Q: The target is a RelE/ParE family toxin from a type II toxin-antitoxin system of Bacteroidota.

Target sequence: MSKKIVLSKRAARNLENLLEYLETKWSKRIKDNFIKKLDRTLNIIKDRPESSTKSEIIKGLYRNVITKQTTVYYKFDSEKLYIVTIFDTRQNLSILKKEAEL

Starting minibinder: QNYLMQLEMLIALPLVAEEVKDSDDPRHKELYKVIMIAFKLAEIQSKLKSPKERQIYAEMIEKFVKKAQKLYN

Co-folded model of the target and the binder:
């Protein structure tokens, strides 16, 4: 039932940079709170990966909300959950379209 | 450039506001007020069409973000 989570190299790098920024500029507690919300979202996705909103812009891509304004984009198969990107900006959206080759 | 401000407004400030909103600590109450002002300024800015006016609000928002960081630390 539980799928294995795989982060793309870009998603992993972006997440590492985001966590470092939160801890450095604010605190370990703020970083940990974001991780807690991310973990909650990932557990929901692992349980019912098809229940999230499909992206209308990028075919085959799903999205779910980590915070009110923060989104995770992912794909999945029978064994794995592939995290494509975590924080969506206009710059990241352009990169996402190119990387997804959809 | 706008990436860092978006990170502050969309991720960091909301998390900090959630952390301190129910605190009785006077510094936390001031921090909460400063964060709410930054959000209000961003709301106003989003409705402005003039690049000059938008830049004035961007500078005000940055000052309040820095004040929030100082109050938090």
């Amino acid at each position: 039932m539980s799928k294995k989570i795989v982060l793309s190299k870009r998603a992993a790098r972006n997440l590492e940079n985001l966590l470092e920024y939160l801890e450095t500029k604010w605190s370990k507690r703020i970083k940990d709170n974001f991780i807690k919300k991310l973990d909650r979202t990932l557990n929901i996705i692992k349980d019912r990966p098809e229940s999230s909103t499909k992206s209308e812009i990028i075919k085959g891509l799903y999205r779910n909300v980590i915070t009110k304004q923060t989104t995770v984009y992912y794909k999945f198969d029978s064994e794995k959950l592939y995290i494509v990107t975590i924080f969506d900006t206009r710059q990241n959206l352009s990169i996402l379209k190119k990387e997804a080759e959809l | 450039q706008n990436y860092l401000m978006q990170l502050e407004m969309l991720i960091a400030l909301p998390l900090v506001a959630e952390e301190v909103k129910d605190s009785d600590d006077p510094r936390h109450k001031e921090l909460y007020k400063v964060i709410m002002i930054a959000f209000k300024l961003a709301e106003i800015q989003s409705k402005l069409k003039s690049p000059k006016e938008r830049q004035i609000y961007a500078e005000m928002i940055e000052k309040f973000v820095k004040k929030a960081q100082k109050l938090y630390n």

A: Every structure and effect described here comes from a model's prediction of the complex, and none is measured.

Q: The first trial is Y72S. Y72, in the binder's third helix, lies against target W26 and S27 and hydrogen bonds to S27. What happens?

A: Predicted binding is reduced, and the model cannot place the variant reliably. Serine keeps a hydroxyl but probably lacks the reach and ring surface to engage this patch. The starting design remains the current lead.

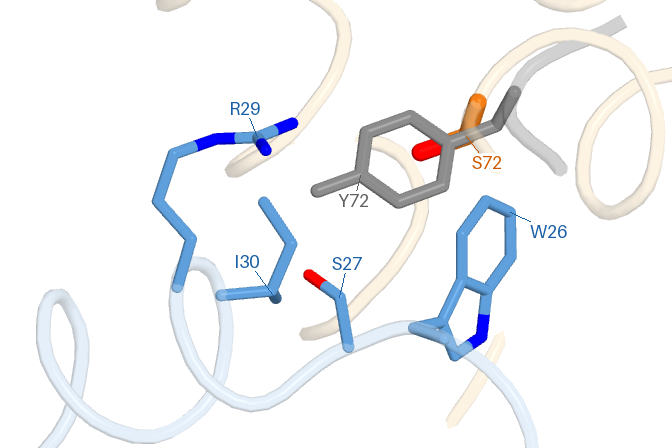
Y72S beside target W26, S27, R29 and I30, with the old side chain gray, the new one orange and target residues blue. Dashes in these pictures mark polar contacts in a single prediction; a bond that most other predictions lack is treated as absent in the text.

Q: What about Q6M/A12V, in the first helix? Binder Q6 grazes target F87 and T89, while A12 rests on target W26.

A: The pair gives a predicted loss and is dropped. With no dependable pose and two simultaneous changes, the cause is unclear.

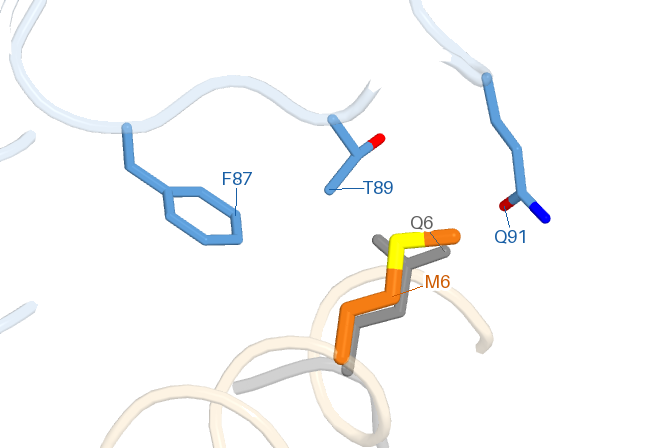
Q6M near target F87, T89 and Q91.

Q: And E8M? Binder E8 touches and hydrogen bonds to target Y21 and W26.

A: Predicted affinity is higher, so this becomes the current lead. The binder shifts, setting M8 against target N17, L18 and Y21. Binder Y3 gains target Q91 and binder A68 gains target W26, while binder L4 and L7 leave Y21. Methionine may suit this largely nonpolar patch, though the whole rearrangement could contribute.

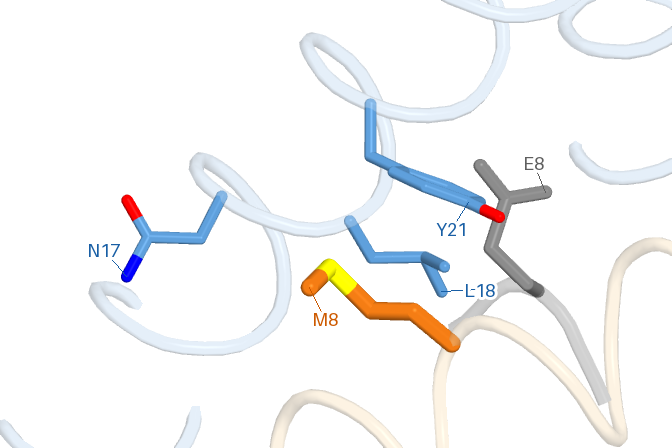
E8M with target N17, L18 and Y21, the old binder overlaid on the new pose.

Q: Binder V16 nestles against target W26 and I30. How does V16L fare?

A: It brings a predicted loss and is set aside. Leucine touches the same residues, but binder L13 loses contact with W26. The extra bulk may disturb a fit that suits a compact side chain.

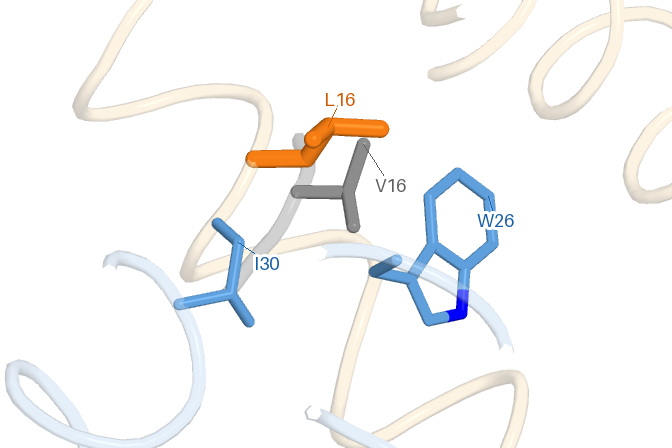
V16L against target W26 and I30.

Q: Next is Y3F/E19R. Binder Y3 contacts target F87, Q91, I95 and E99, and binder E19 forms a salt bridge with target R29.

A: Predicted binding is greatly reduced, with no trustworthy pose, and neither mutation is kept. Facing R29 with another positive charge is a plausible cause, but the loss of the tyrosine hydroxyl is not tested separately.

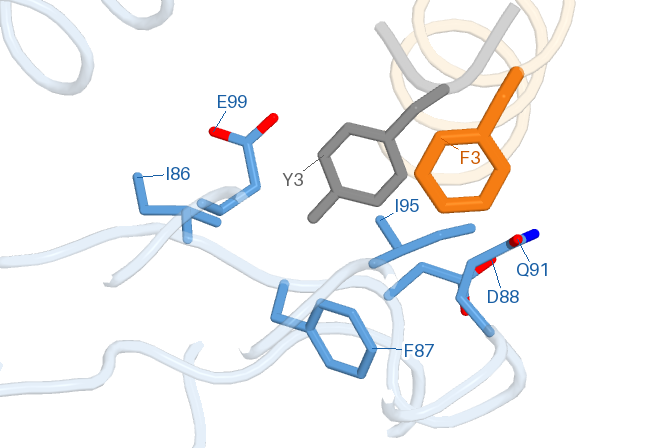
Y3F on the earlier design's pose, near target F87, D88, Q91, I95 and E99.

Q: What does A12D do, where the binder's alanine meets target W26?

A: It causes a large predicted loss and is discarded. The model finds no convincing placement. Aspartate would probably bury a charge among nonpolar side chains, giving up water without gaining a partner.

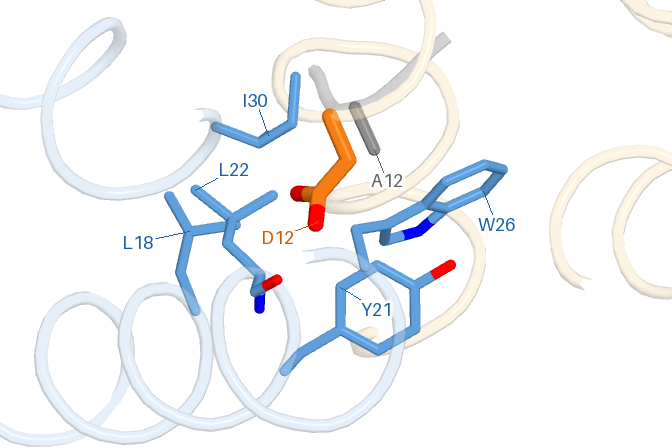
A12D on the earlier design's pose, among target L18, Y21, L22, W26 and I30.

Q: Consider L7Q/I11T. Binder L7 sits against target F87 and D88, and binder I11 against target L18, F34 and T70.

A: This is a predicted gain, and both mutations enter the current lead. Q7 keeps F87 and hydrogen bonds to the backbone of D88. T11 keeps L18 and F34 and hydrogen bonds to T70. Binder M8 also reaches target F87, and binder L15 meets target N33. The new side chains seem to satisfy polar groups while preserving packing, but their contributions cannot be separated.

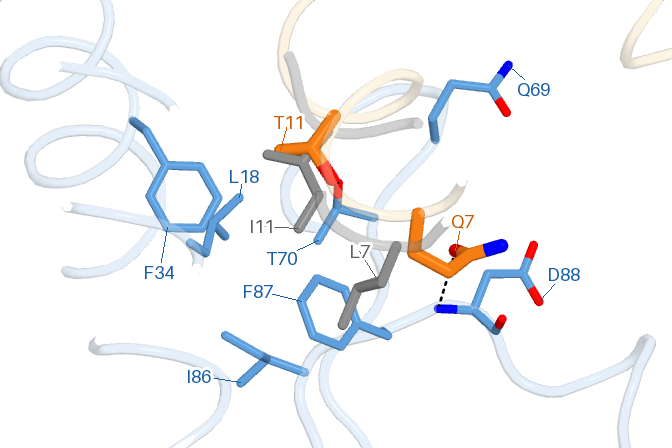
L7Q/I11T with target L18, F34, T70, F87 and D88.

Q: How about M8W/Y72L? Binder M8 touches target N17, L18, Y21 and F87. Binder Y72 lies on target W26 and S27, with hydrogen bonds to S27 and R29.

A: Predicted affinity is lower, so the current lead stands. W8 keeps its neighbors except F87, and L72 retains only W26. The missing tyrosine contacts could account for the drop, as with Y72S, though the bulky tryptophan may share in it.

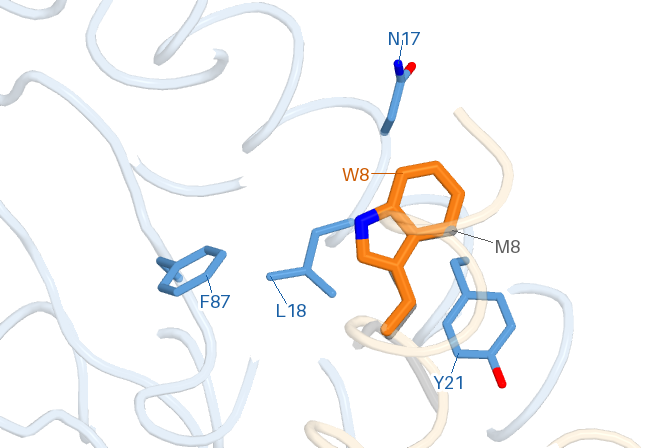
M8W beside target N17, L18, Y21 and F87.

Q: Q45, in the binder's second helix, only brushes target Q91. Does Q45M matter?

A: Predicted binding is essentially unchanged, and the mutation is not kept. M45 makes no lasting target contact, suggesting a peripheral position. Binder L13 leaves target W26 here too, so that lost contact alone is unlikely to explain the V16L result.

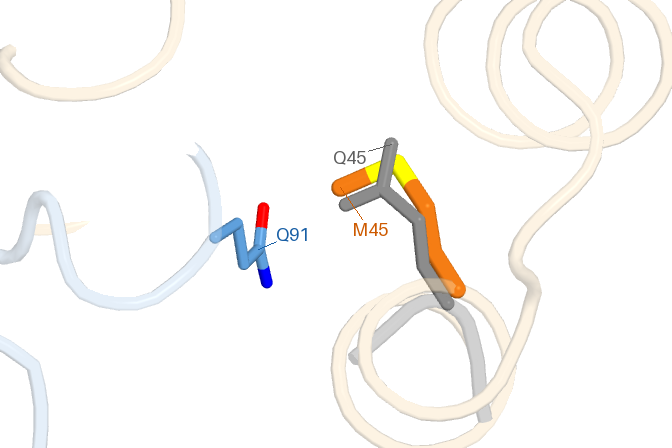
Q45M near target Q91.

Q: What comes of T11W/V16W? Binder T11 contacts target L18 and F34 and hydrogen bonds to T70, while binder V16 touches target W26 and I30.

A: The predicted loss is large, no reliable pose emerges, and the pair is dropped. Two bulky rings probably overfill the space between binder and target, though either might be enough.

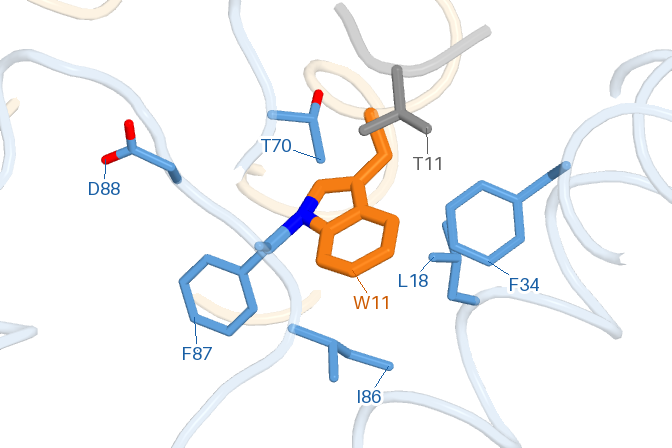
T11W among target L18, F34, T70 and F87.

Q: Binder L13 leans on target W26. What about L13G?

A: Predicted binding is reduced, so leucine stays. G13 has no steady target contact, and binder M8 slips off target F87. Beyond removing a side chain, glycine may loosen the helix that carries most of the interface.

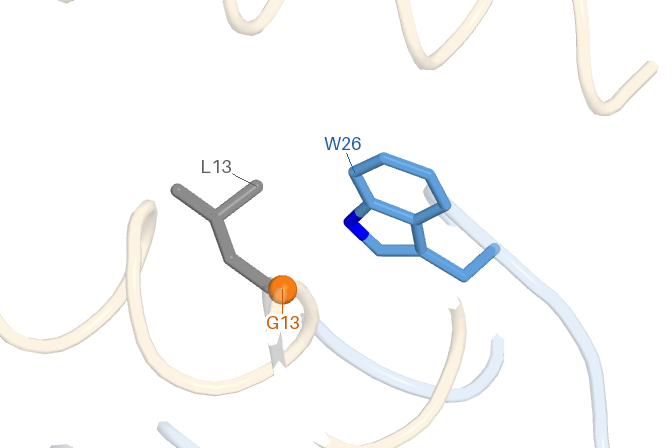
L13G beside target W26.

Q: And Y3V? In the current lead, binder Y3 touches target T89 and I95 and hydrogen bonds to the backbone of D88 and T89.

A: There is no appreciable change in predicted affinity, and Y3 is retained. Valine merely skims target N92. The tyrosine's contacts look dispensable, which points toward E19R in the earlier Y3F/E19R loss without proving it.

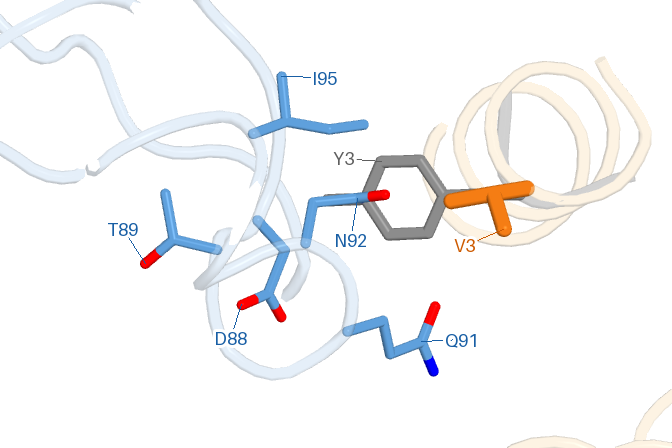
Y3V near target D88, T89, N92 and I95.

Q: F39, in the binder's second helix, rests on target Q69. What follows from F39H?

A: Predicted binding holds level, and the current lead stays. Histidine makes only a glancing contact with Q69, so close packing here appears to add little.

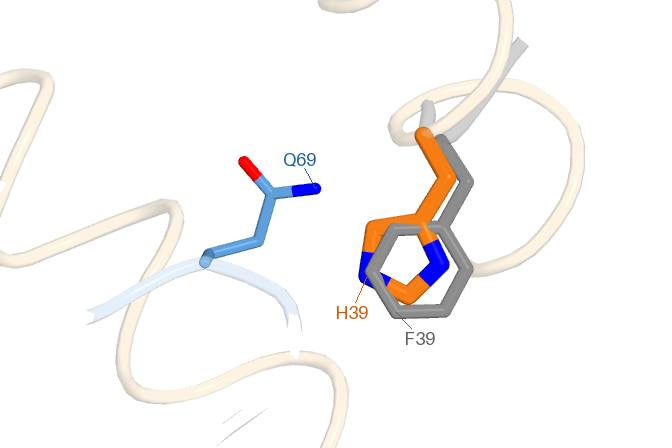
F39H beside target Q69.

Q: What does Y72V do to the binder tyrosine's hold on target W26, S27 and R29?

A: The result is a predicted loss, and it is not carried forward. Valine touches W26 but reaches neither S27 nor R29. Together with the serine and leucine variants, this suggests the site wants both a broad ring and a far-reaching hydroxyl.

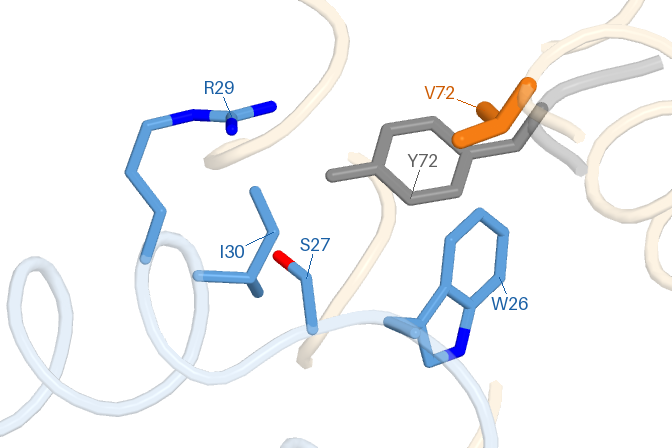
Y72V with target W26, S27, R29 and I30.

Q: The binder's own Q69, in its third helix, hydrogen bonds to target Y21 and touches W26. How does Q69L do?

A: Predicted affinity is about the same, so glutamine remains. Leucine lies against target K25 and W26. Either the hydrogen bond matters little or the new packing offsets its removal.

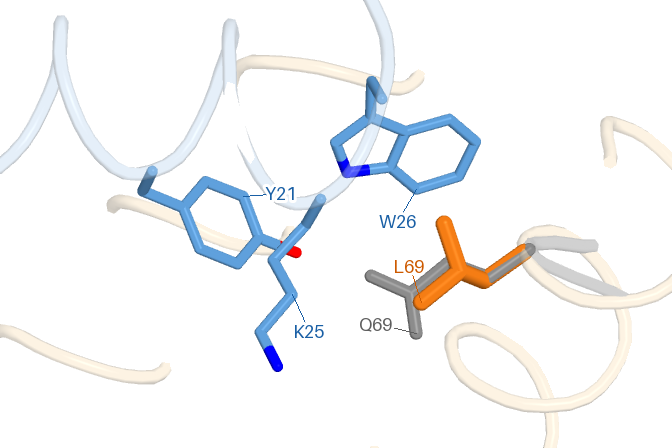
Binder Q69L near target Y21, K25 and W26.

Q: Now take M8E/A12V. Binder M8 contacts target N17, L18, Y21 and F87, and binder A12 contacts target W26.

A: Predicted binding is unchanged overall, and the pair is not adopted. E8 keeps L18 and Y21, while V12 spreads across target Y21, L22 and W26. Valine's added packing may compensate for giving up methionine, or methionine may matter less in this design. Either way, position 12 can accommodate valine in this setting.

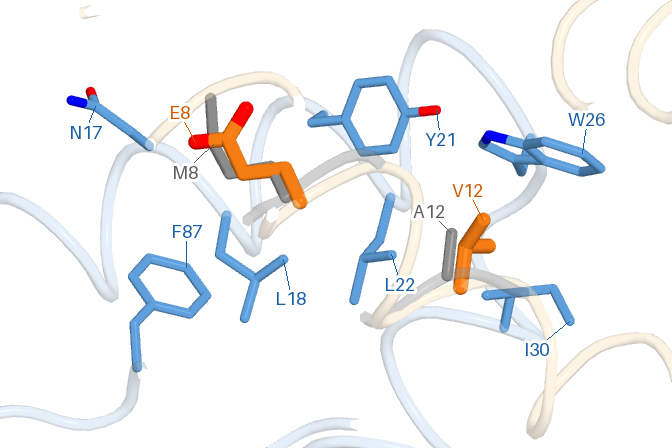
M8E/A12V with target N17, L18, Y21, L22, W26 and F87.

Q: What about Q69M, replacing the binder glutamine that hydrogen bonds to target Y21 and touches W26?

A: It yields neither a predicted gain nor a loss, leaving the current lead in place. Methionine covers target Y21, K25 and W26, so this position seems tolerant. Binder T11 also trades its hydrogen bond to target T70 for simple packing, at no evident cost.

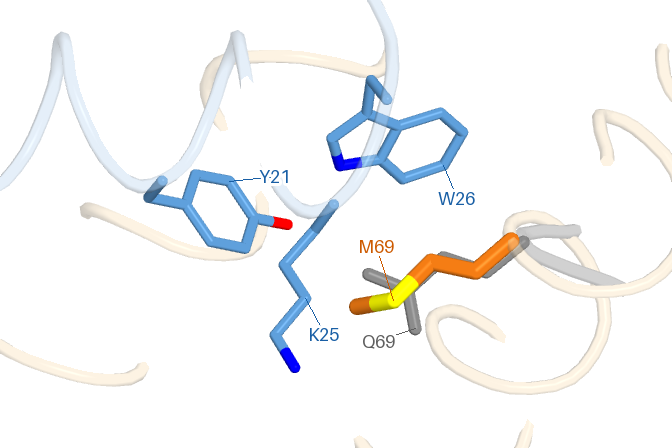
Binder Q69M near target Y21, K25 and W26.

Q: P14, in the binder's first helix, sits against target K68 and Q69. What is the effect of P14E?

A: Predicted binding is improved, and this becomes the current lead. E14 touches target T67, K68 and Q69, hydrogen bonding to T67 and to the backbone of the other two. Glutamate likely supplies acceptors that proline cannot offer this loop, and removing proline may also steady the helix. The gain comes despite lost hydrogen bonds from binder T11 to target T70 and binder Q69 to target Y21.

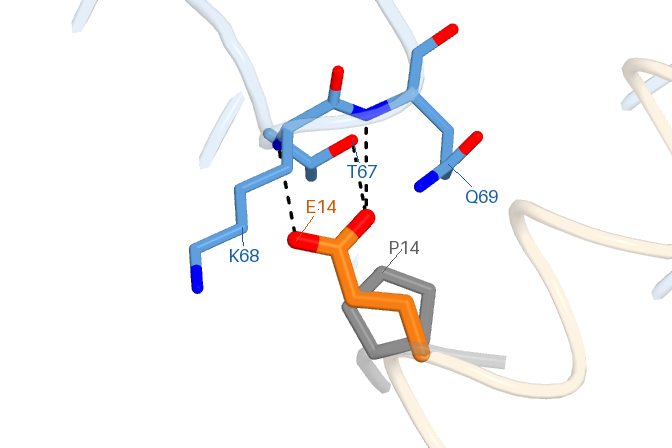
P14E against target T67, K68 and Q69.

Q: R54, in the binder's third helix, has a faint contact with target Q91. And R54S?

A: Predicted affinity stays much as it was, and arginine is kept. Serine makes no persistent target contact, consistent with a position outside the main interface.

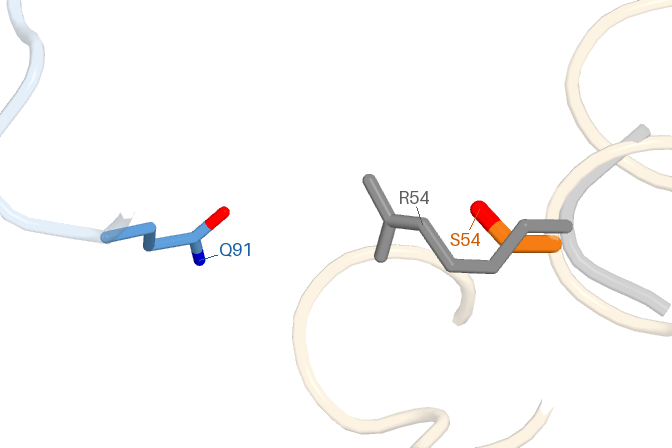
R54S near target Q91.

Q: Which design comes out best overall?

A: The one carrying L7Q/E8M/I11T/P14E, with a confidently modelled interface and a large predicted gain over the start.

Its sequence is: QNYLMQQMMLTALELVAEEVKDSDDPRHKELYKVIMIAFKLAEIQSKLKSPKERQIYAEMIEKFVKKAQKLYN

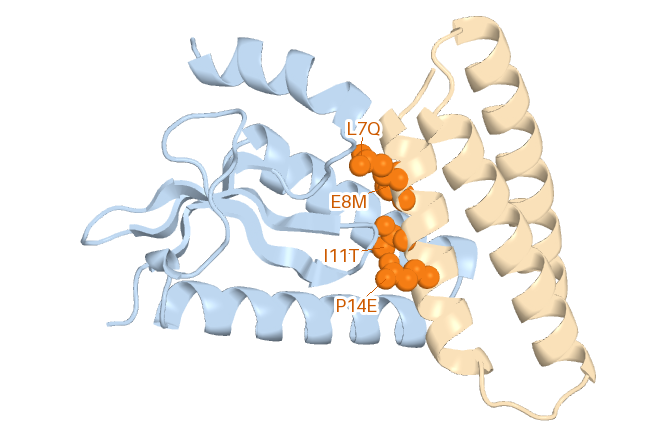
The final complex, with the target pale blue, the binder pale orange and side chains that differ from the start as orange spheres.

Q: What does this target want from a binder?

A: The predictions favor a helix laid along the target's nonpolar surface, with polar partners at its borders. Binder M8, T11 and L15 together cover target L18, Y21, L22, F34 and F87, with methionine a good but perhaps replaceable choice. Around target W26, the predictions favor a small nonpolar residue at binder position 12, leucine at 13, compact valine at 16, and tyrosine at 72, which also hydrogen bonds to target S27 and R29.

At the borders, binder Q7 hydrogen bonds to the backbone of target D88, and binder E14 engages target T67, K68 and Q69. Binder E18 and E19 pair with target K37 and R29, although neither is tested alone. Binder positions 3, 39, 45, 54 and 69 tolerate the single substitutions tried.

The predictions argue against aspartate at binder position 12, glycine at 13, proline at 14, extra bulk at 16 and smaller replacements for Y72. Tryptophan at 11 and a positive charge at 19 also look unfavorable, though that evidence comes only from paired mutations.